Researcher: The target is 2-amino-4-hydroxy-6-hydroxymethyldihydropteridine diphosphokinase from Synechococcales.

Target sequence: MDGPCRIDVGSSLADQPSSLAIALGANLGDPLATLIAVRPQLELLLRQFATSMACGGAAARWSPLFRTEPMGGPAGQPSYLNAVFLLEGCPPPLDVAIAAAAAQGLLTDLLALEQRFGRQRRERWGPRSLDLDLLWWGNLRLLTPELTLPHPRMLERSFVLVPLAALLCAGGQPPLRLSGREGWWE

Starting nanobody, numbered sequentially along the chain: QVQLQESGGGLVQAGGSLRLSCAASGSTSNIQHMGWYRQAPGKQRELVAAIGRGGSAHYANSVKGRFTISRDNAANTVYLQMNSLKPEDTAVYYCNVIILISPTVVDVYWGQGTQVTVSS

Computed backbone of the complex, before any changes:
Amino acid sequence: MDGPCRIDVGSSLADQPSSLAIALGANLGDPLATLIAVRPQLELLLRQFATSMACGGAAARWSPLFRTEPMGGPAGQPSYLNAVFLLEGCPPPLDVAIAAAAAQGLLTDLLALEQRFGRQRRERWGPRSLDLDLLWWGNLRLLTPELTLPHPRMLERSFVLVPLAALLCAGGQPPLRLSGREGWWE
Amino acid sequence: QVQLQESGGGLVQAGGSLRLSCAASGSTSNIQHMGWYRQAPGKQRELVAAIGRGGSAHYANSVKGRFTISRDNAANTVYLQMNSLKPEDTAVYYCNVIILISPTVVDVYWGQGTQVTVSS
């Protein structure tokens, strides 16, 4: 097993439909406290989602936390903390309309969770306490005004790609379920 | 089709510094990220730091403020400046690169490793 570790979202859309991924980011206030507090709430939300999709056996996996440094911007910008959450064993329904409605419902729930953590709405691009992005769900392909799956630029974004690679490709080792040991505190 | 060569490891006293480097060769035209993993005896391999083509740096929380990653895109070389070293940093350090194959596919490569030993 000496070749590269390949992350192939296209294959998971076609041939490996069992996972759903969410990117997390926080940089305002106390971002570590925010991510620690959101973790059990996101797990509960995704467990409820999995139950509604008849995927009660789905397994949650978390990347480590990573600090993302500002690139050449104004001095004093806070660092982001980033992670990726992966739910394995929950394929989308075969009926695309049902799958699309479920994905839209999940997006709504993720936005509600962001609101509970103090997302600022005064400016369209203003700072937020918590960002949650739905990246993909198995082989589901959607293009709606609210949601594009798979996320169109996820493999171009360092704050997604680095946690994702750490989760899936940690030197060829099997992926790990992480708890507070990897920079997460309970 | 990518080969990685690490250098710069060695023995150093606690509180000291080391600078690791890793040169990538072969099919290197689409390297998106370069970075470092480490593996201590009896522990799992962990990502330490990564840096993107545009210079965006990412760090594991465990190296908070002590390590700095940088890259030279023309030389396809990544560096890890390790300051304030602690015995807990003792590990084999592996270089890695992430190559974009297509908009939906990446490959992750890593090197053979270089030993860092922090005594005291």

Modeller: All structures and binding effects here are computed rather than measured.

Researcher: What happens with G52M and V108F in the nanobody?

Modeller: Gly52 in CDR2 has no consistent target contact, while Val108 in CDR3 forms a backbone hydrogen bond with target Cys5 and rests against Cys169. The pair is predicted to impair binding, so the starting nanobody remains the working design. No reliable bound arrangement emerges. Either larger side chain might crowd the interface.

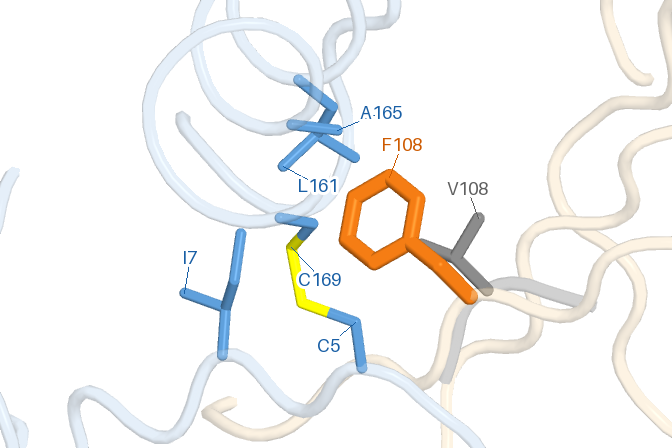
V108F near target Cys5, Ala165 and Cys169, with the old side chain gray, the new one orange and target residues blue. Each close-up shows one of several predicted models, with close polar atoms joined by dashes; the text follows the consensus of the predictions, so the two can differ.

Researcher: What about A57L with V105R?

Modeller: Ala57 in CDR2 pairs its backbone with target Glu69, and Val105 in CDR3 lies against target Arg6 and Asp8. Predicted binding is impaired, and the variant is dropped. It cannot be placed confidently on the target, so repulsion between the new arginine and target Arg6 is only a possibility.

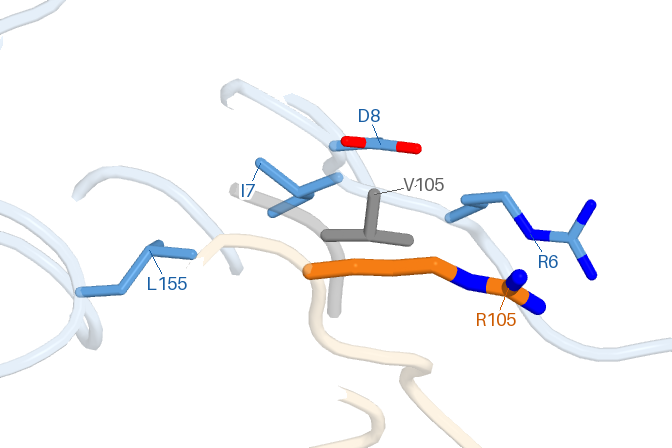
V105R beside target Arg6, Ile7 and Asp8.

Researcher: And A57K with Y59F?

Modeller: Ala57 has that backbone bond to target Glu69, while nearby Tyr59 bonds to the backbone of target Arg67 and leans on Glu69. This variant is predicted to improve binding and becomes the working design. Those contacts persist, Lys57 now lies against target Glu69, and binder Ser56 gains a hydrogen bond to target Ser158. Lysine may suit its acidic neighbour, but neither substitution can be credited alone.

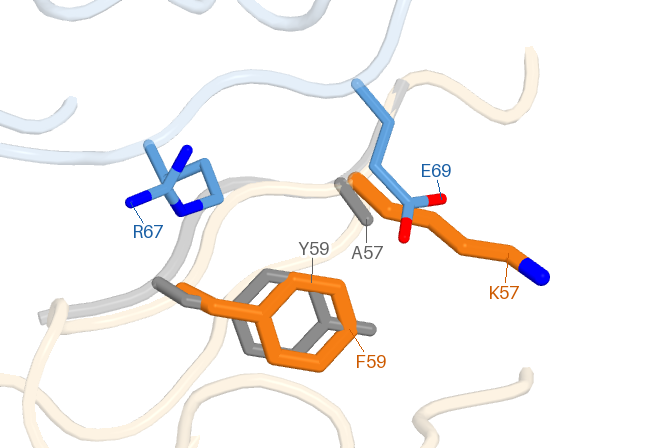
Y59F and A57K with target Arg67 and Glu69.

Researcher: How do H33W and V106G fare?

Modeller: His33 in CDR1 hydrogen-bonds to target Ser158 and touches Leu161 and Val162. Val106 in CDR3 pairs with the backbone of target Ile7 and nestles among Ile7, Leu155 and Leu161. The substitutions are predicted to impair binding greatly, and neither is kept. There is no dependable complex to inspect, but glycine probably gives up hydrophobic packing, and tryptophan may be too bulky.

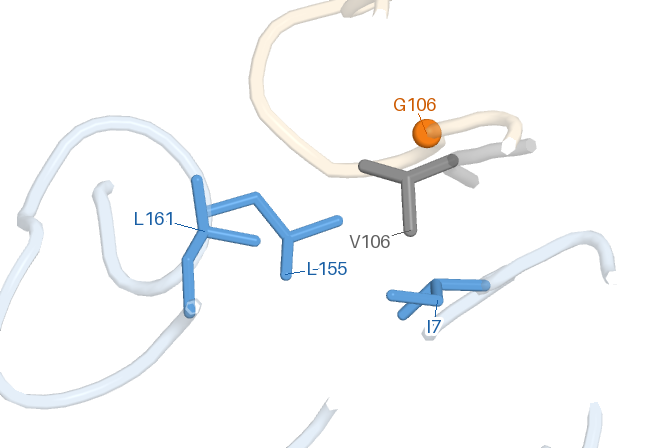
V106G among target Ile7, Leu155 and Leu161.

Researcher: What do F59E and V108E do?

Modeller: Phe59 contacts target Arg67 and Glu69, and Val108 contacts target Cys5 and Cys169. Modelled binding is severely impaired, so the working design stands. The nanobody shifts: Glu108 retains its contacts, but Glu59 loses the backbone bond and only grazes target Arg67. Binder His33 and Tyr37 also lose packing. Negative charge is plausibly unwelcome near target Glu69, beside the largely nonpolar Cys169, or both.

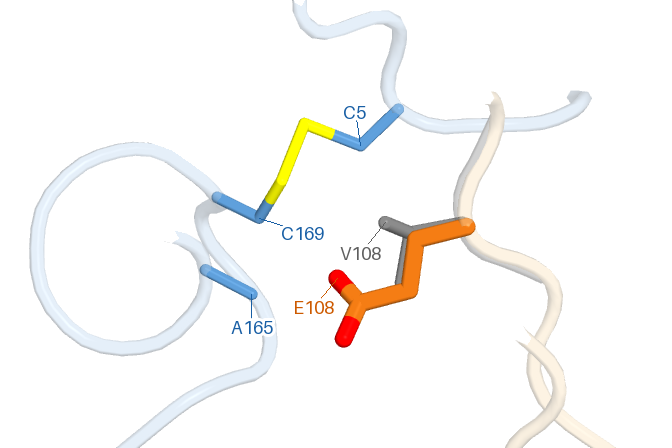
V108E near target Cys5, Ala165 and Cys169.

Researcher: What about H33S with V106F?

Modeller: His33 sits against target Ser158, Leu161 and Val162, and Val106 against target Ile7, Leu155 and Leu161. This pair is predicted to improve binding greatly, and both are carried forward. Phe106 keeps valine's contacts and also reaches target Leu164 and Ala165, while Ser33 only brushes target Val162. Binder Gln32 and Asp107 gain packing against target Leu161 and Arg6 respectively, though binder Ser56 loses its hydrogen bond. The ring probably fills the hydrophobic patch more fully, but the smaller residue at 33 may contribute too.

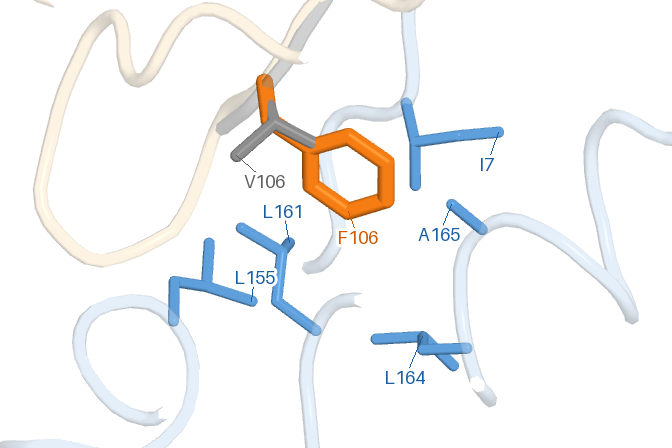
V106F among target Ile7, Leu155, Leu161, Leu164 and Ala165.

Researcher: And G55L with V108T?

Modeller: Gly55 in CDR2 skims target Met71, and Val108 still meets target Cys5 and Cys169. Predicted binding is essentially unchanged, so the variant is not adopted. Leu55 remains peripheral. Thr108 adds a hydrogen bond to the backbone of target Cys5, but binder Tyr37 loses one to target Ala166, and binder Ile98 loses contact with target Ala165. Threonine may be tolerated because it resembles valine in shape.

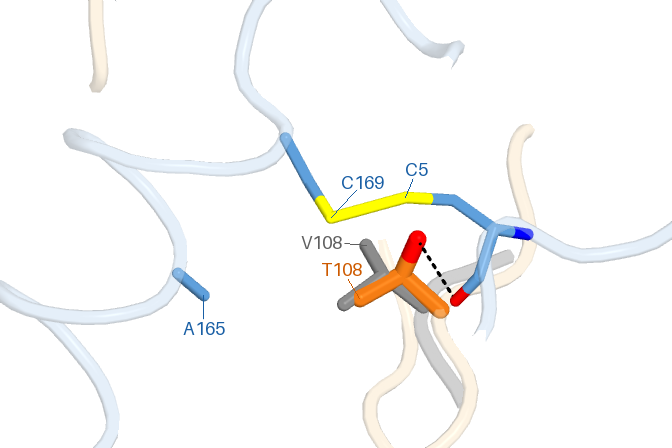
V108T near target Cys5, Ala165 and Cys169.

Researcher: What comes of I98P and F106L?

Modeller: Ile98 in CDR3 touches target Leu161 and Ala165, part of the patch that Phe106 covers. Together the substitutions are predicted to impair binding sharply and are discarded. Pro98 loses target Ala165, and Leu106 holds only target Ile7 and Leu161. Reduced hydrophobic coverage is the likely cost, and proline may also strain the loop.

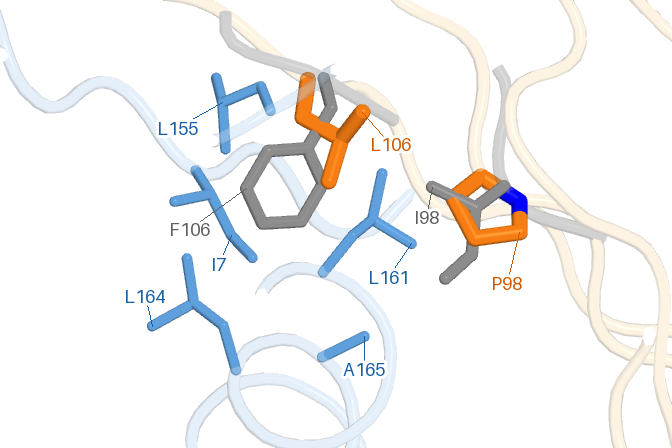
F106L and I98P with target Ile7, Leu155, Leu161, Leu164 and Ala165.

Researcher: How about K57T with F59Y?

Modeller: In the working design, Lys57 makes just its backbone bond to target Glu69, while Phe59 bonds to target Arg67 and touches Glu69. The variant is predicted to improve binding and takes over as the working design. Both backbone bonds remain, and binder Asn61 gains a hydrogen bond to target Trp185, although Tyr59 no longer rests on target Glu69. Threonine's preference for extended backbones may help, but the contacts do not settle the cause.

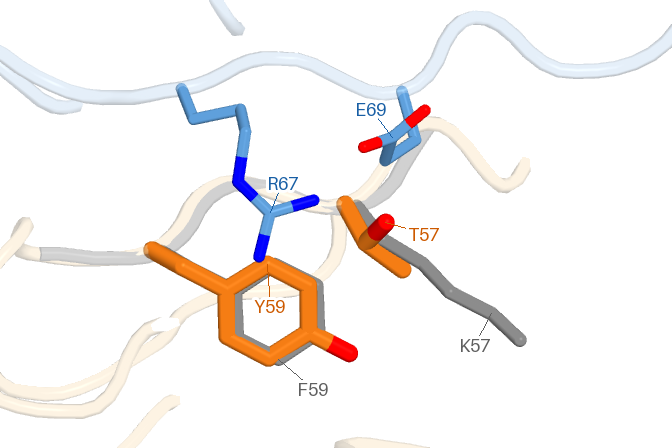
F59Y and K57T with target Arg67 and Glu69.

Researcher: What happens with L100Y and V105I?

Modeller: Both are in CDR3, with Leu100 against target Leu155 and Val105 against target Arg6 and Asp8. Computed binding is impaired, and neither is retained. The larger side chains keep the same partners, so the contacts offer no clear explanation.

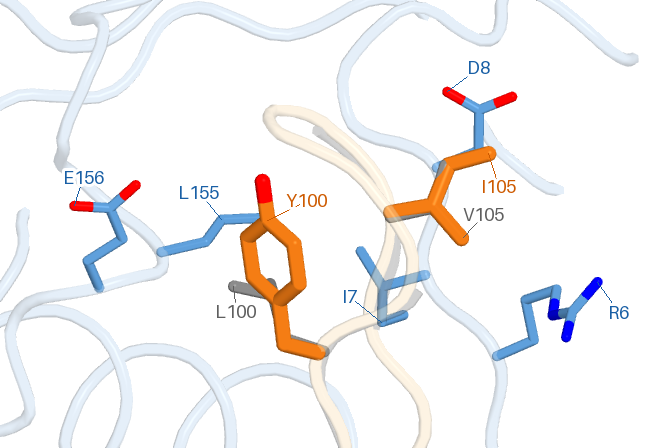
V105I and L100Y near target Arg6, Asp8 and Leu155.

Researcher: And S33D with G55M?

Modeller: Ser33 and Gly55 make only glancing contact with target Val162 and Met71 respectively. The pair is predicted to impair binding heavily, leaving the working design as it is. Asp33 hydrogen-bonds to target Ser158 and presses against Val162, while binder His58 loses those very interactions. Met55 stays peripheral. Aspartate may be competing with His58 while bringing charge to a hydrophobic surface, so a new hydrogen bond need not be a net gain.

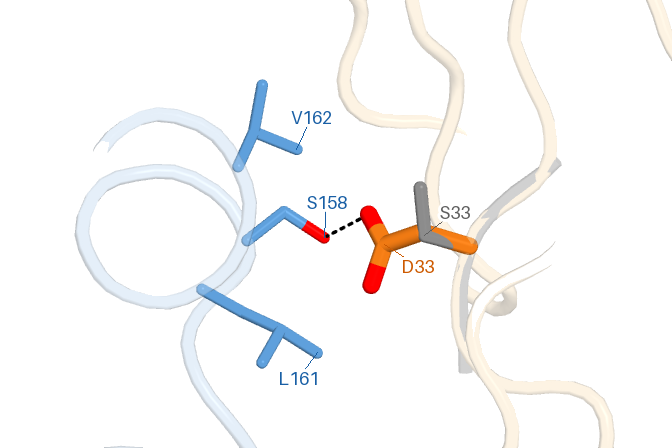
S33D beside target Ser158, Leu161 and Val162.

Researcher: What do S33A and S56A do?

Modeller: Ser33 brushes target Val162, and Ser56 in CDR2 lightly meets target Glu69, Pro70, Met71 and Ser158. Binding is predicted to stay about level, so the serines remain. The alanines make the same faint contacts, suggesting that neither hydroxyl matters much here.

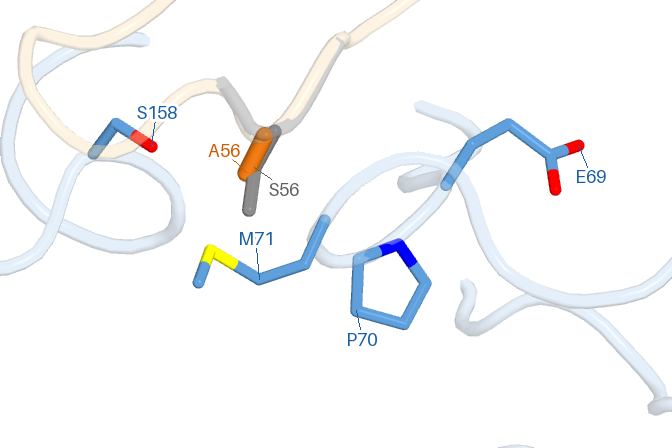
S56A near target Glu69, Pro70, Met71 and Ser158.

Researcher: How do Y59H and D107Y fare?

Modeller: Tyr59 pairs with the backbone of target Arg67. Asp107 in CDR3 lies against target Pro4 and Arg6, forming a salt bridge with the arginine. A large impairment of binding is predicted, and the variant is set aside. His59 keeps the backbone bond, Tyr107 replaces the salt bridge with a hydrogen bond, and binder Asn61 loses target Trp185 while bonding to Arg67. Losing the charge pair is a plausible cause, though the changes around CDR2 may share the blame.

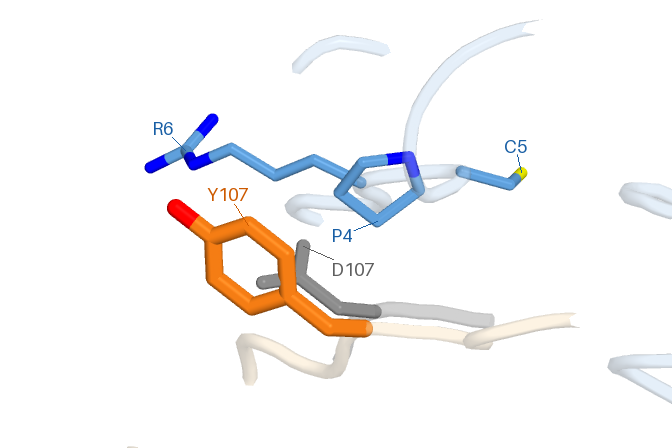
D107Y beside target Pro4, Cys5 and Arg6.

Researcher: What about F106L with Y109W?

Modeller: Phe106 spans the target's hydrophobic patch, and Tyr109 in CDR3 touches target Pro4. These substitutions are predicted to impair binding and are not kept. Trp109 additionally reaches target Gly3, but Leu106, though still backbone-bonded, loses packing with target Ile7, Leu164 and Ala165. Binder Thr104 loses packing too. Leucine again appears too small for this site.

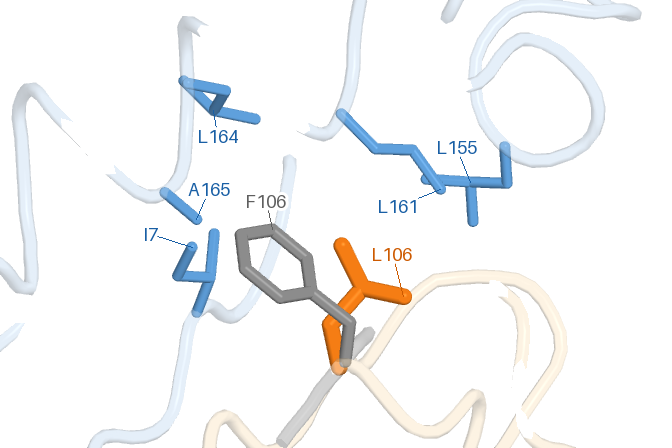
F106L among target Ile7, Leu155, Leu161, Leu164 and Ala165.

Researcher: And S102Q with F106W?

Modeller: Ser102 in CDR3 hardly reaches target Leu155, one of the residues under Phe106. Predicted binding is strongly impaired, so the working design holds. Gln102 remains marginal. Trp106 gains target Val9 but loses Ala165, and binder Asn61 loses its hydrogen bond to target Trp185. The larger ring may fit the patch less well, although its effect is not isolated.

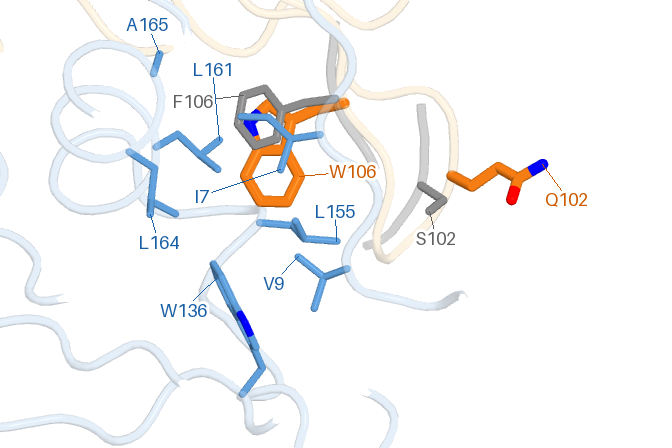
F106W and S102Q with target Ile7, Val9, Leu155, Leu161, Leu164 and Ala165.

Researcher: Which design comes out best overall?

Modeller: The working design carrying H33S, A57T and V106F, with Tyr59 restored. It is predicted to improve binding greatly over the start, and its modelled interface is confident.

Final sequence: QVQLQESGGGLVQAGGSLRLSCAASGSTSNIQSMGWYRQAPGKQRELVAAIGRGGSTHYANSVKGRFTISRDNAANTVYLQMNSLKPEDTAVYYCNVIILISPTVFDVYWGQGTQVTVSS

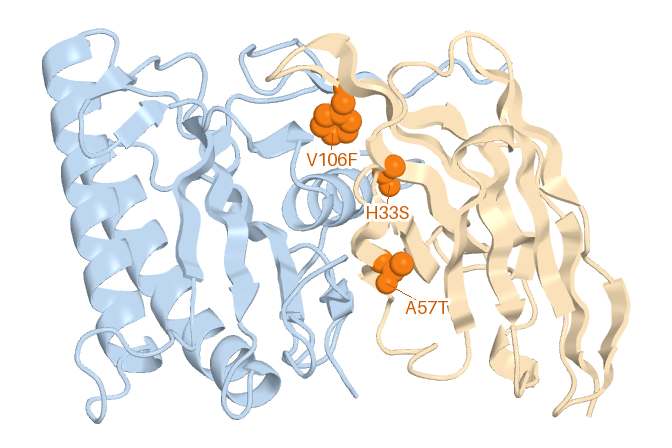
The whole final complex, with the target pale blue, the binder pale orange and side chains that differ from the start as orange spheres.

Researcher: What does this target want from a binder?

Modeller: The predictions favor two stretches of backbone pairing. Binder residues 104, 106 and 108 pair with target Val9, Ile7 and Cys5, while binder residues 57 and 59 pair with target Glu69 and Arg67. Between the latter two binder positions, His58 hydrogen-bonds to target Thr68 and Ser158.

Side-chain preferences are inferences, because the substitutions come in pairs. In the binder, the predictions favor phenylalanine at 106 to fill the hydrophobic patch, isoleucine at 98 beside it, and aspartate at 107 facing target Arg6. They also favor compact valine or threonine at 108, small uncharged serine or alanine at 33, and threonine at 57 together with tyrosine at 59. They argue against shrinking or enlarging Phe106, placing proline at 98, giving up the salt bridge at 107, or introducing negative charge at 33, 59 or 108.